# Substitutions in an antibody Fv modelled against a cyanobacterial response regulator

A lysine set in a β-strand, between a valine and an arginine, marked the site addressed on the target, a two-component system response regulator from Cyanophyceae. All structures and binding outcomes were computed, and none was measured.

Target sequence: MSNLVSKSFLLLVEDSDEDFTAFLRFSQPFLKEHSVKRCRNGEETIQFLERVETAPYSDISRFPTVIILDLNLSGVDGREILIRIQENPQWQKIPTLIFSSSNDPRDINFCYQHGAKSYILKPMDISHLKKTIQMLWEYWFNIVVLPSK

Starting Fv: VH: QVQLVQSGAEVKKPGSSVKVSCKASGGFFAPYAISWVRQAPGQGLEWMGGILPVLDTTNYAQKFQGRVTITADESTSTAYMELSSLRSEDTAVYYCARQFPEFIKAPFADGSYIDIWGQGTTVTVSS VL: QSALTQPASVSASPGQSITISCTGTSSDIGGGYSVSWYQQHPGKAPKLLIFDVSNRPSGVSHRFSGSKSGNTASLTISGLQAEDEADYYCSSVDSNNRYVFGTGTKVTVL

In silico complex, binder last:
Amino acid sequence: MSNLVSKSFLLLVEDSDEDFTAFLRFSQPFLKEHSVKRCRNGEETIQFLERVETAPYSDISRFPTVIILDLNLSGVDGREILIRIQENPQWQKIPTLIFSSSNDPRDINFCYQHGAKSYILKPMDISHLKKTIQMLWEYWFNIVVLPSK
Amino acid sequence: QVQLVQSGAEVKKPGSSVKVSCKASGGFFAPYAISWVRQAPGQGLEWMGGILPVLDTTNYAQKFQGRVTITADESTSTAYMELSSLRSEDTAVYYCARQFPEFIKAPFADGSYIDIWGQGTTVTVSS
Amino acid sequence: QSALTQPASVSASPGQSITISCTGTSSDIGGGYSVSWYQQHPGKAPKLLIFDVSNRPSGVSHRFSGSKSGNTASLTISGLQAEDEADYYCSSVDSNNRYVFGTGTKVTVL
Repeated sequence: MSNLVSKSFLLLVEDSDEDFTAFLRFSQPFLKEHSVKRCRNGEETIQFLERVETAPYSDISRFPTVIILDLNLSGVDGREILIRIQENPQWQKIPTLIFSSSNDPRDINFCYQHGAKSYILKPMDISHLKKTIQMLWEYWFNIVVLPSK
Repeated sequence: QVQLVQSGAEVKKPGSSVKVSCKASGGFFAPYAISWVRQAPGQGLEWMGGILPVLDTTNYAQKFQGRVTITADESTSTAYMELSSLRSEDTAVYYCARQFPEFIKAPFADGSYIDIWGQGTTVTVSS
Repeated sequence: QSALTQPASVSASPGQSITISCTGTSSDIGGGYSVSWYQQHPGKAPKLLIFDVSNRPSGVSHRFSGSKSGNTASLTISGLQAEDEADYYCSSVDSNNRYVFGTGTKVTVL
């Protein structure tokens, strides 16, 4: 874990194996220096963040650099996960980005009102999807300066 | 709902090879790692190696390096384990297992746990 | 590479609690790598009980709990039942991204 978590990582909340597979394939240039953690639903996401927060060792300070949240989760949707993250003083410091197929203005407004740092519409076309994922990595991991813990 | 279905039992002579298949049905396996684990009679579990098909990355236990080859065919959702130069001590049940990776990195699969096991394939090596 | 060390057997009466230890090294459990636990009944494939030290998959009884400290992980079975009689294996991933299983523990319900 210390060897694995010594790398900065992206937390992806995504229940679709197909979408996760595409995300991984387009993330490949960044996996030398960074990692991806996938959670498939809200329960896995909350349990993971709780484990990171409560672990007794110094490597516990390894919160994800960014959370990418798909709103299209079964049942309990990504809006509920966003609220839960933003209600926690430690977790709200992690930038949460929405990566969704929904272009509904109500979803967009809701997410920004509840602390989302970006709302990104998933491109339908493969070349734009690739560019979008690679720009996400470059921006958040190589350009943005985030607060220290 | 996802099941791993393995090929049938094999009886082999020393010095030969065996190739066991593992097909994922009712699901998708490309973003998961597929591991191979064996269990000799009355013995514990022994990890042999695995593959992460989406990145075409393999990792083998040192004990089996040079004797085991693990491959996958994403179009058929089937993984394969081939063990060569068989000996009587290779008599075991061979399991394939779907592995949820905790963290993904290149070039190797990072799996933290196995969530689905195949039914096992008995390989008997006798002269 | 060495297996993680577990006691060979543990026994207790129904209703009691037992704890199974799983001891590794600084290269696996002590290096911060995650720990999983598997239950295996005779003649059957193993089944996941605990992942990432303490997380229960859906459908696993709350009687099973996991923890880790230093080089040692622990599985606790509270309210022991006859169906818990099985072999139990821990696992971790080492610094070379290889899986390591524990030696296994047979739990006997008296």

Residues were numbered sequentially along each chain, and binder residues are labelled heavy or light. In the starting model, heavy CDR-H3 met the target strands at F9, V36 and K37, while CDR-H1 and CDR-H2 lay along helical residues from target D17 to L31. Each candidate was built from and compared with the reference, the best design up to that point.

## Light G32Y

With light G32Y included, the binder was predicted to track the reference closely. This CDR-L1 glycine had grazed target D59, whereas tyrosine rested against target P56. The added ring brought no evident benefit and was not kept.

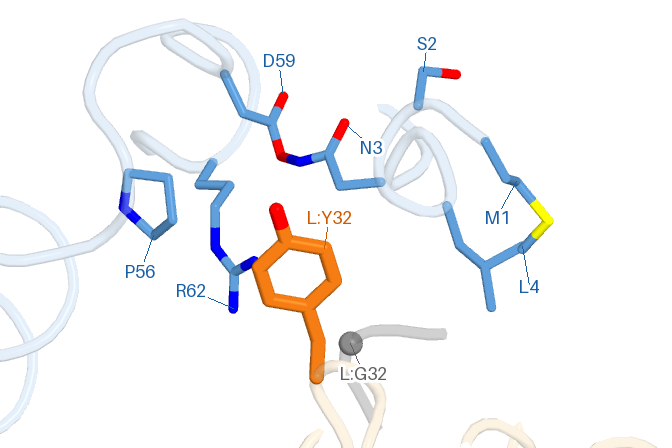
Light G32Y near target P56 and D59, with the old side chain gray, the new one orange and target residues blue. Each close-up shows one of several predicted models, with close polar atoms joined by dashes; a bond that most other predictions lack is treated as absent in the text.

## Heavy E102D

Heavy E102D was predicted to give a better binder and became the reference. The shorter acid kept the salt bridge to target K37 but no longer packed against it. Further along CDR-H3, heavy K105 left the like-charged target K7 and met S35, while heavy A106 gained packing and a backbone hydrogen bond with target L31. The shorter bridge may have let the loop seat better.

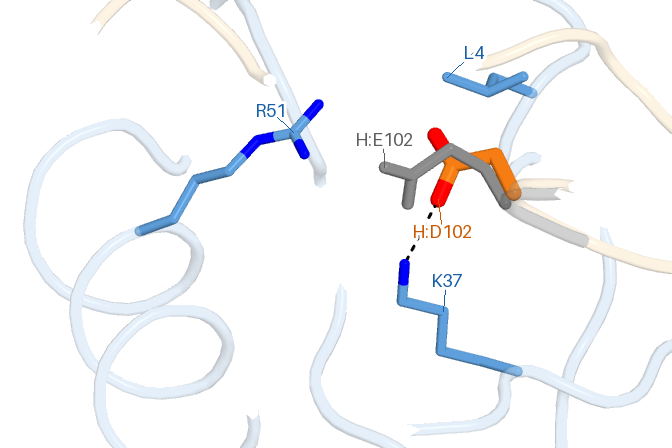
Heavy E102D with target L4, K37 and R51.

## Heavy Y32F+L55S

Heavy Y32F+L55S likely made the binder much looser, and no reliable pose was obtained. Heavy Y32 in CDR-H1 had hydrogen-bonded to target D17 and R38, and heavy L55 in CDR-H2 had lain against target Q28. The pair removed both a hydroxyl and a hydrophobic side chain, so neither loss could be blamed alone.

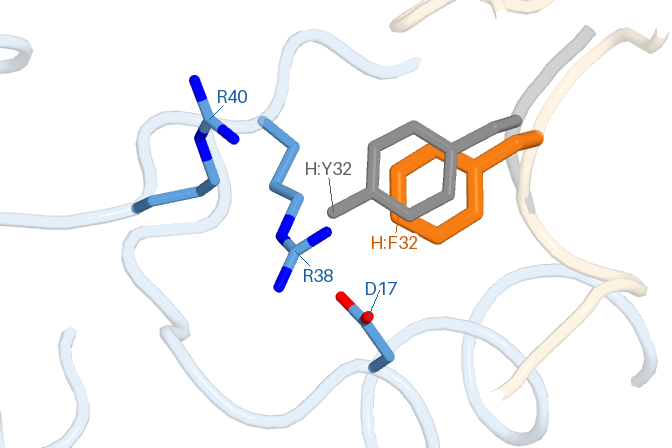
Heavy Y32F with target D17, R38 and R40.

## Heavy P31E

Heavy P31E amounted to a neutral change in the predictions and was not adopted. The CDR-H1 proline had contacted target D17 and F20. Glutamate kept F20 and formed salt bridges with target R38 and R40, but sat close to the acidic D17. The pose shifted and heavy Y32 lost its D17 contacts, so gains and costs may have cancelled.

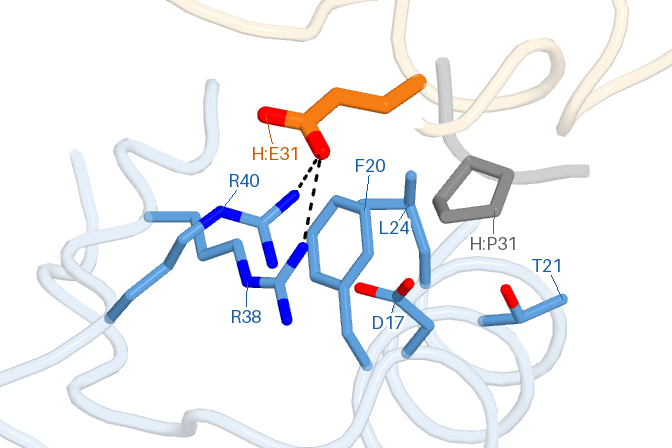
Heavy P31E with target D17, F20, R38 and R40.

## Heavy F103L + light Y33W

Carrying heavy F103L + light Y33W, the binder was expected to bind about as strongly as the reference. Heavy F103 had nestled among target L4, V5, F9, K37, F48 and I60, whereas leucine reached only S35. In CDR-L1, tryptophan exchanged the tyrosine's contacts with target S2 and L4 for R51, A55 and Y57. These may have offset the lost packing, and neither substitution was kept.

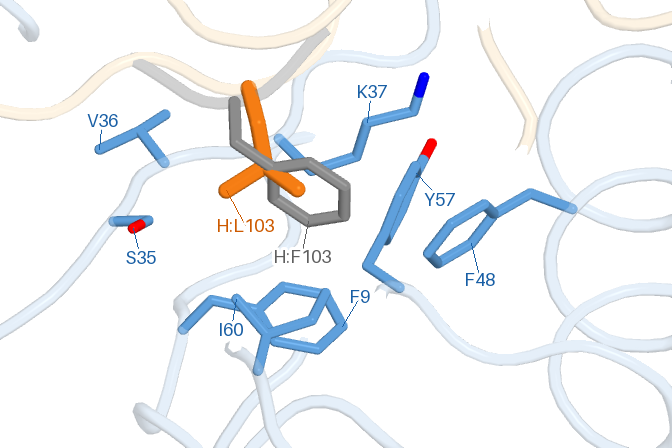
Heavy F103L with target F9, S35, K37, F48 and I60.

## Heavy F28L

With heavy F28L, predicted binding stayed close to that of the unchanged reference. Leucine preserved the CDR-H1 contacts with target D17 and E18 but lost T21, suggesting that an aromatic ring was dispensable at this polar edge.

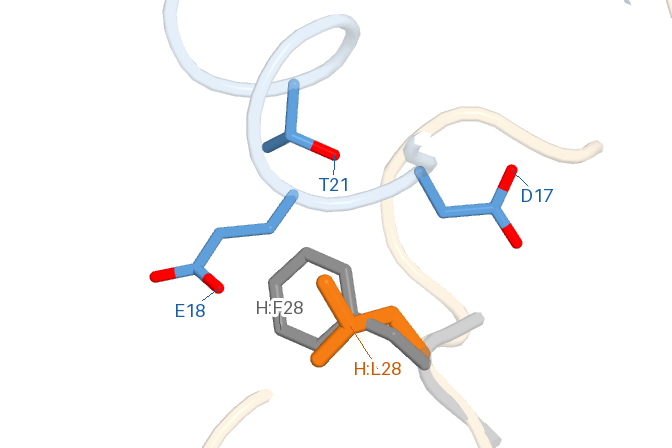
Heavy F28L with target D17, E18 and T21.

## Heavy Y32D + light N55H

Heavy Y32D + light N55H was predicted to leave a far poorer binder, which could not be placed with confidence. Aspartate put a negative charge where tyrosine had hydrogen-bonded to target D17, while light N55 in CDR-L2 had only brushed target Q47. Both candidates lacking heavy Y32 had fared badly, implicating the tyrosine, although each carried a second substitution.

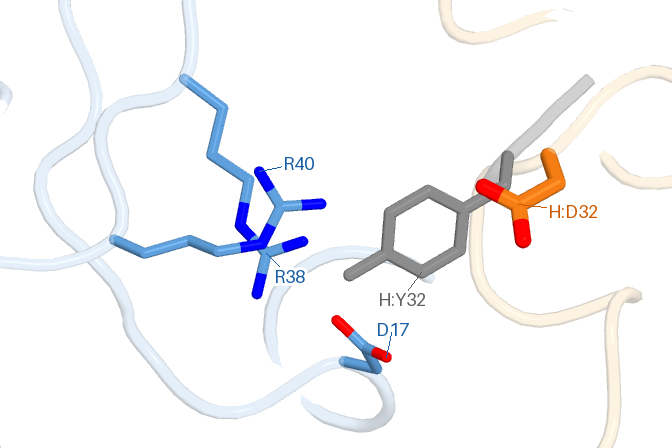
Heavy Y32D with target D17, R38 and R40.

## Heavy L55K + light S34I

Heavy L55K + light S34I likely loosened binding greatly, and the pose was again uncertain. A charged lysine replaced the leucine against target Q28, and isoleucine replaced a CDR-L1 serine that scarcely reached target R51. Together with heavy L55S, this suggested that heavy position 55 disfavored polar residues, though it was never varied alone.

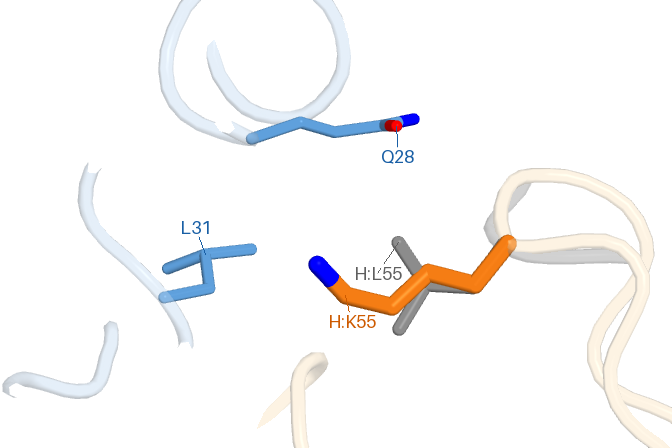
Heavy L55K, laid onto the earlier design's pose, with target Q28 and L31.

## Heavy D110E

Heavy D110E was computed to be neutral and was set aside. The CDR-H3 aspartate had leaned on target L4, which the longer glutamate only skimmed. This contact between an acid and a hydrophobic residue apparently contributed little.

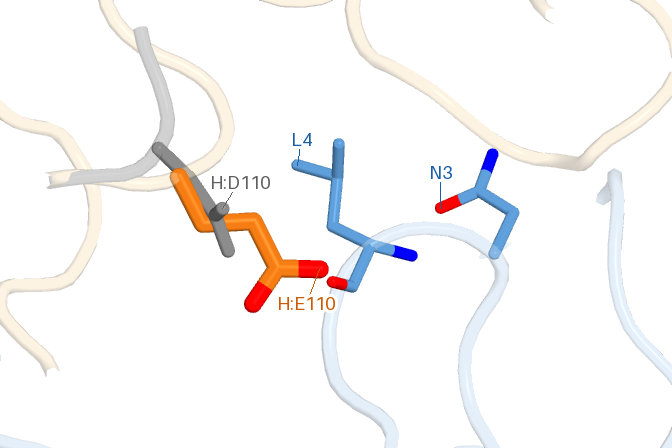
Heavy D110E with target N3 and L4.

## Heavy P101L + light N55E

With heavy P101L + light N55E, the binder was predicted to bind more strongly, and both were carried forward. Neither new residue contacted the target consistently. Light Y33 gained a hydrogen bond to target N3, while heavy F28 lost target E18 and heavy Y32 lost D17, which was evidently a dispensable partner. Replacing a proline may have relaxed CDR-H3, but the contacts did not explain the gain.

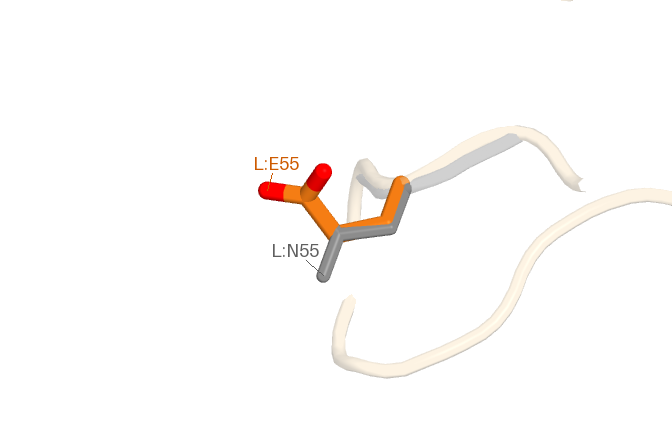
Light N55E, with the old binder laid onto the new pose and no target residue close enough to be drawn.

## Heavy I104M

With heavy I104M in place, the binder was predicted to fall far below the reference. Isoleucine had packed against target F20 and L24, its backbone hydrogen-bonded to that of target V36. In a shifted pose, methionine instead occupied the patch around target F9, F48 and I60, and heavy F103 moved over to F20 and L24. The V36 bond and the salt bridge from heavy D102 to target K37 were lost. The β-branched isoleucine probably helped hold the loop in register with the strand.

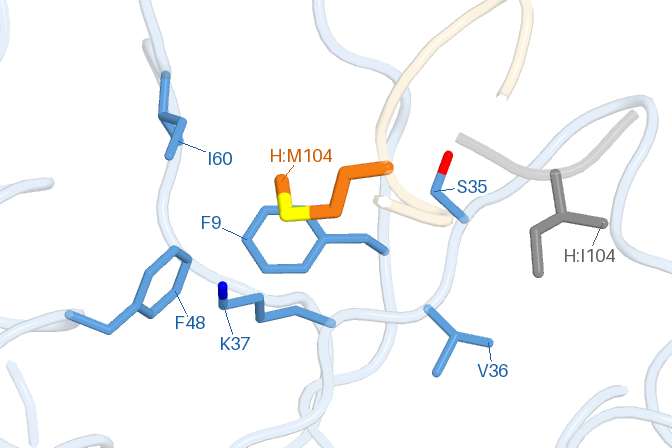
Heavy I104M, with the old binder laid onto the new pose, among target F9, V36, K37, F48 and I60.

## Heavy P31E

On this reference, heavy P31E was predicted to yield a better binder and was retained. Glutamate kept the proline's contact with target F20, packed against R38 and again bridged to R38 and R40. This time it made no close approach to target D17, from which heavy residues 31 and 32 had already disengaged. The same salt bridges thus seemed to come without their earlier cost.

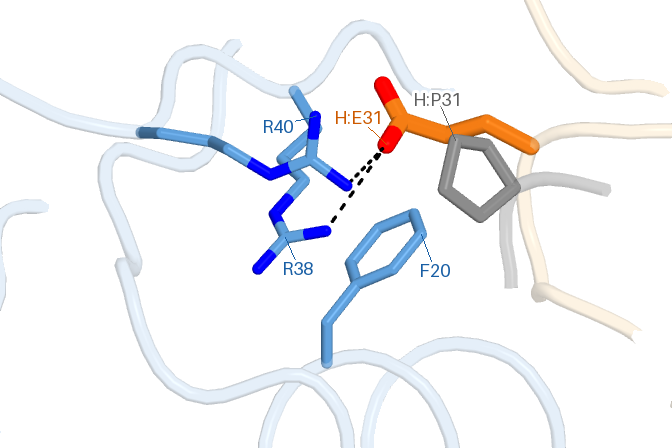
Heavy P31E with target F20, R38 and R40.

## Heavy V54I+F103V

Heavy V54I+F103V likely made the binder far looser. In CDR-H2, isoleucine kept the valine's contact with target T21 and backbone hydrogen bond to R25, adding F20 and L24. At heavy position 103, valine kept target K37 but traded F9 and F48 for S35 and I60. The pose shifted, and heavy A30 and I104 both lost target F20. Crowding at the helix or poorer filling of the hydrophobic patch could have been responsible.

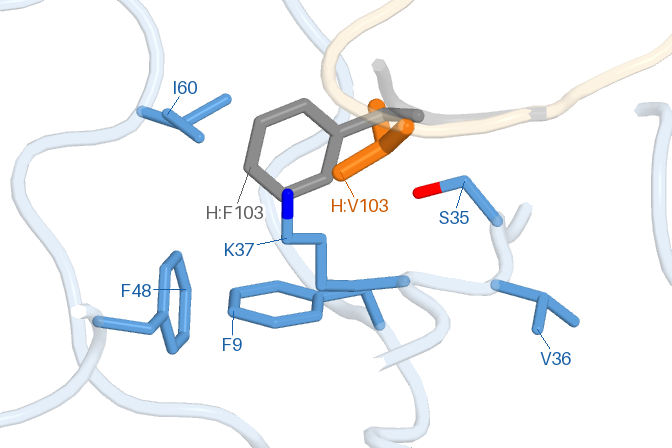
Heavy F103V with target F9, S35, K37, F48 and I60.

## Heavy F100Y + light V35Y

Heavy F100Y + light V35Y was a predicted improvement, and both were kept. Neither original residue had a persistent target contact, and of the tyrosines only heavy Y100 touched the target, lightly, at K37. As the pose shifted, heavy K105 gained target E33 and H34, and heavy I104 lost F20. The benefit appeared indirect and could not be assigned to either tyrosine.

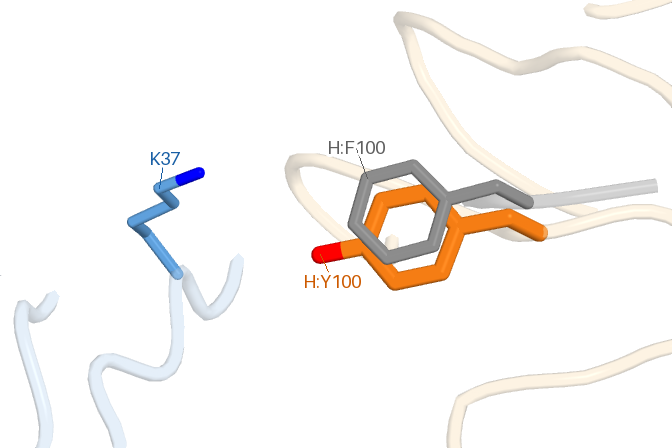
Heavy F100Y with target K37.

## Final design and preferences of the site

The best design combined heavy P31E+F100Y+P101L+E102D with light V35Y+N55E. It was predicted to bind far better than the starting Fv, with a confidently modelled interface.

Final Fv: VH: QVQLVQSGAEVKKPGSSVKVSCKASGGFFAEYAISWVRQAPGQGLEWMGGILPVLDTTNYAQKFQGRVTITADESTSTAYMELSSLRSEDTAVYYCARQYLDFIKAPFADGSYIDIWGQGTTVTVSS VL: QSALTQPASVSASPGQSITISCTGTSSDIGGGYSYSWYQQHPGKAPKLLIFDVSERPSGVSHRFSGSKSGNTASLTISGLQAEDEADYYCSSVDSNNRYVFGTGTKVTVL

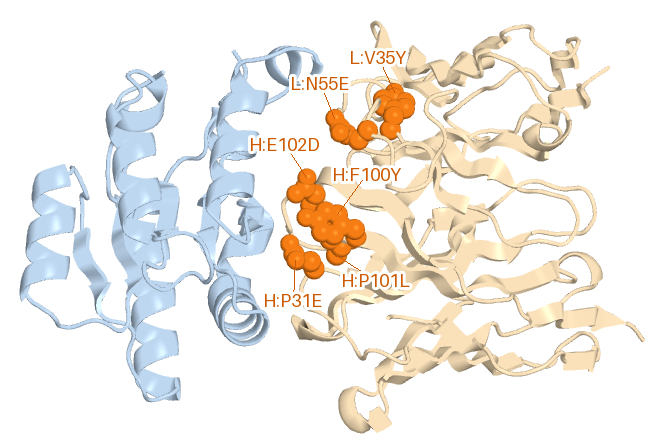
The final complex, with the target pale blue, the binder pale orange and side chains that differ from the start as orange spheres.

The predictions favored acids facing the target's basic residues: a short aspartate at heavy 102 for K37, and glutamate at heavy 31 for R38 and R40, provided it stayed clear of D17. Heavy E74, never varied, likewise paired with target R25.

They also favored hydrophobic packing supported by backbone hydrogen bonds, with isoleucine at heavy 104 against target L24 and V36, and heavy A106, also unvaried, against L31. Less certainly, they supported phenylalanine at heavy 103 for target F9 and F48, and valine and leucine at heavy 54 and 55 along the helix.

The clearest substitution to avoid was heavy I104M. Replacing heavy Y32, making heavy 55 polar and combining heavy V54I+F103V were also disfavored, on evidence from paired substitutions only.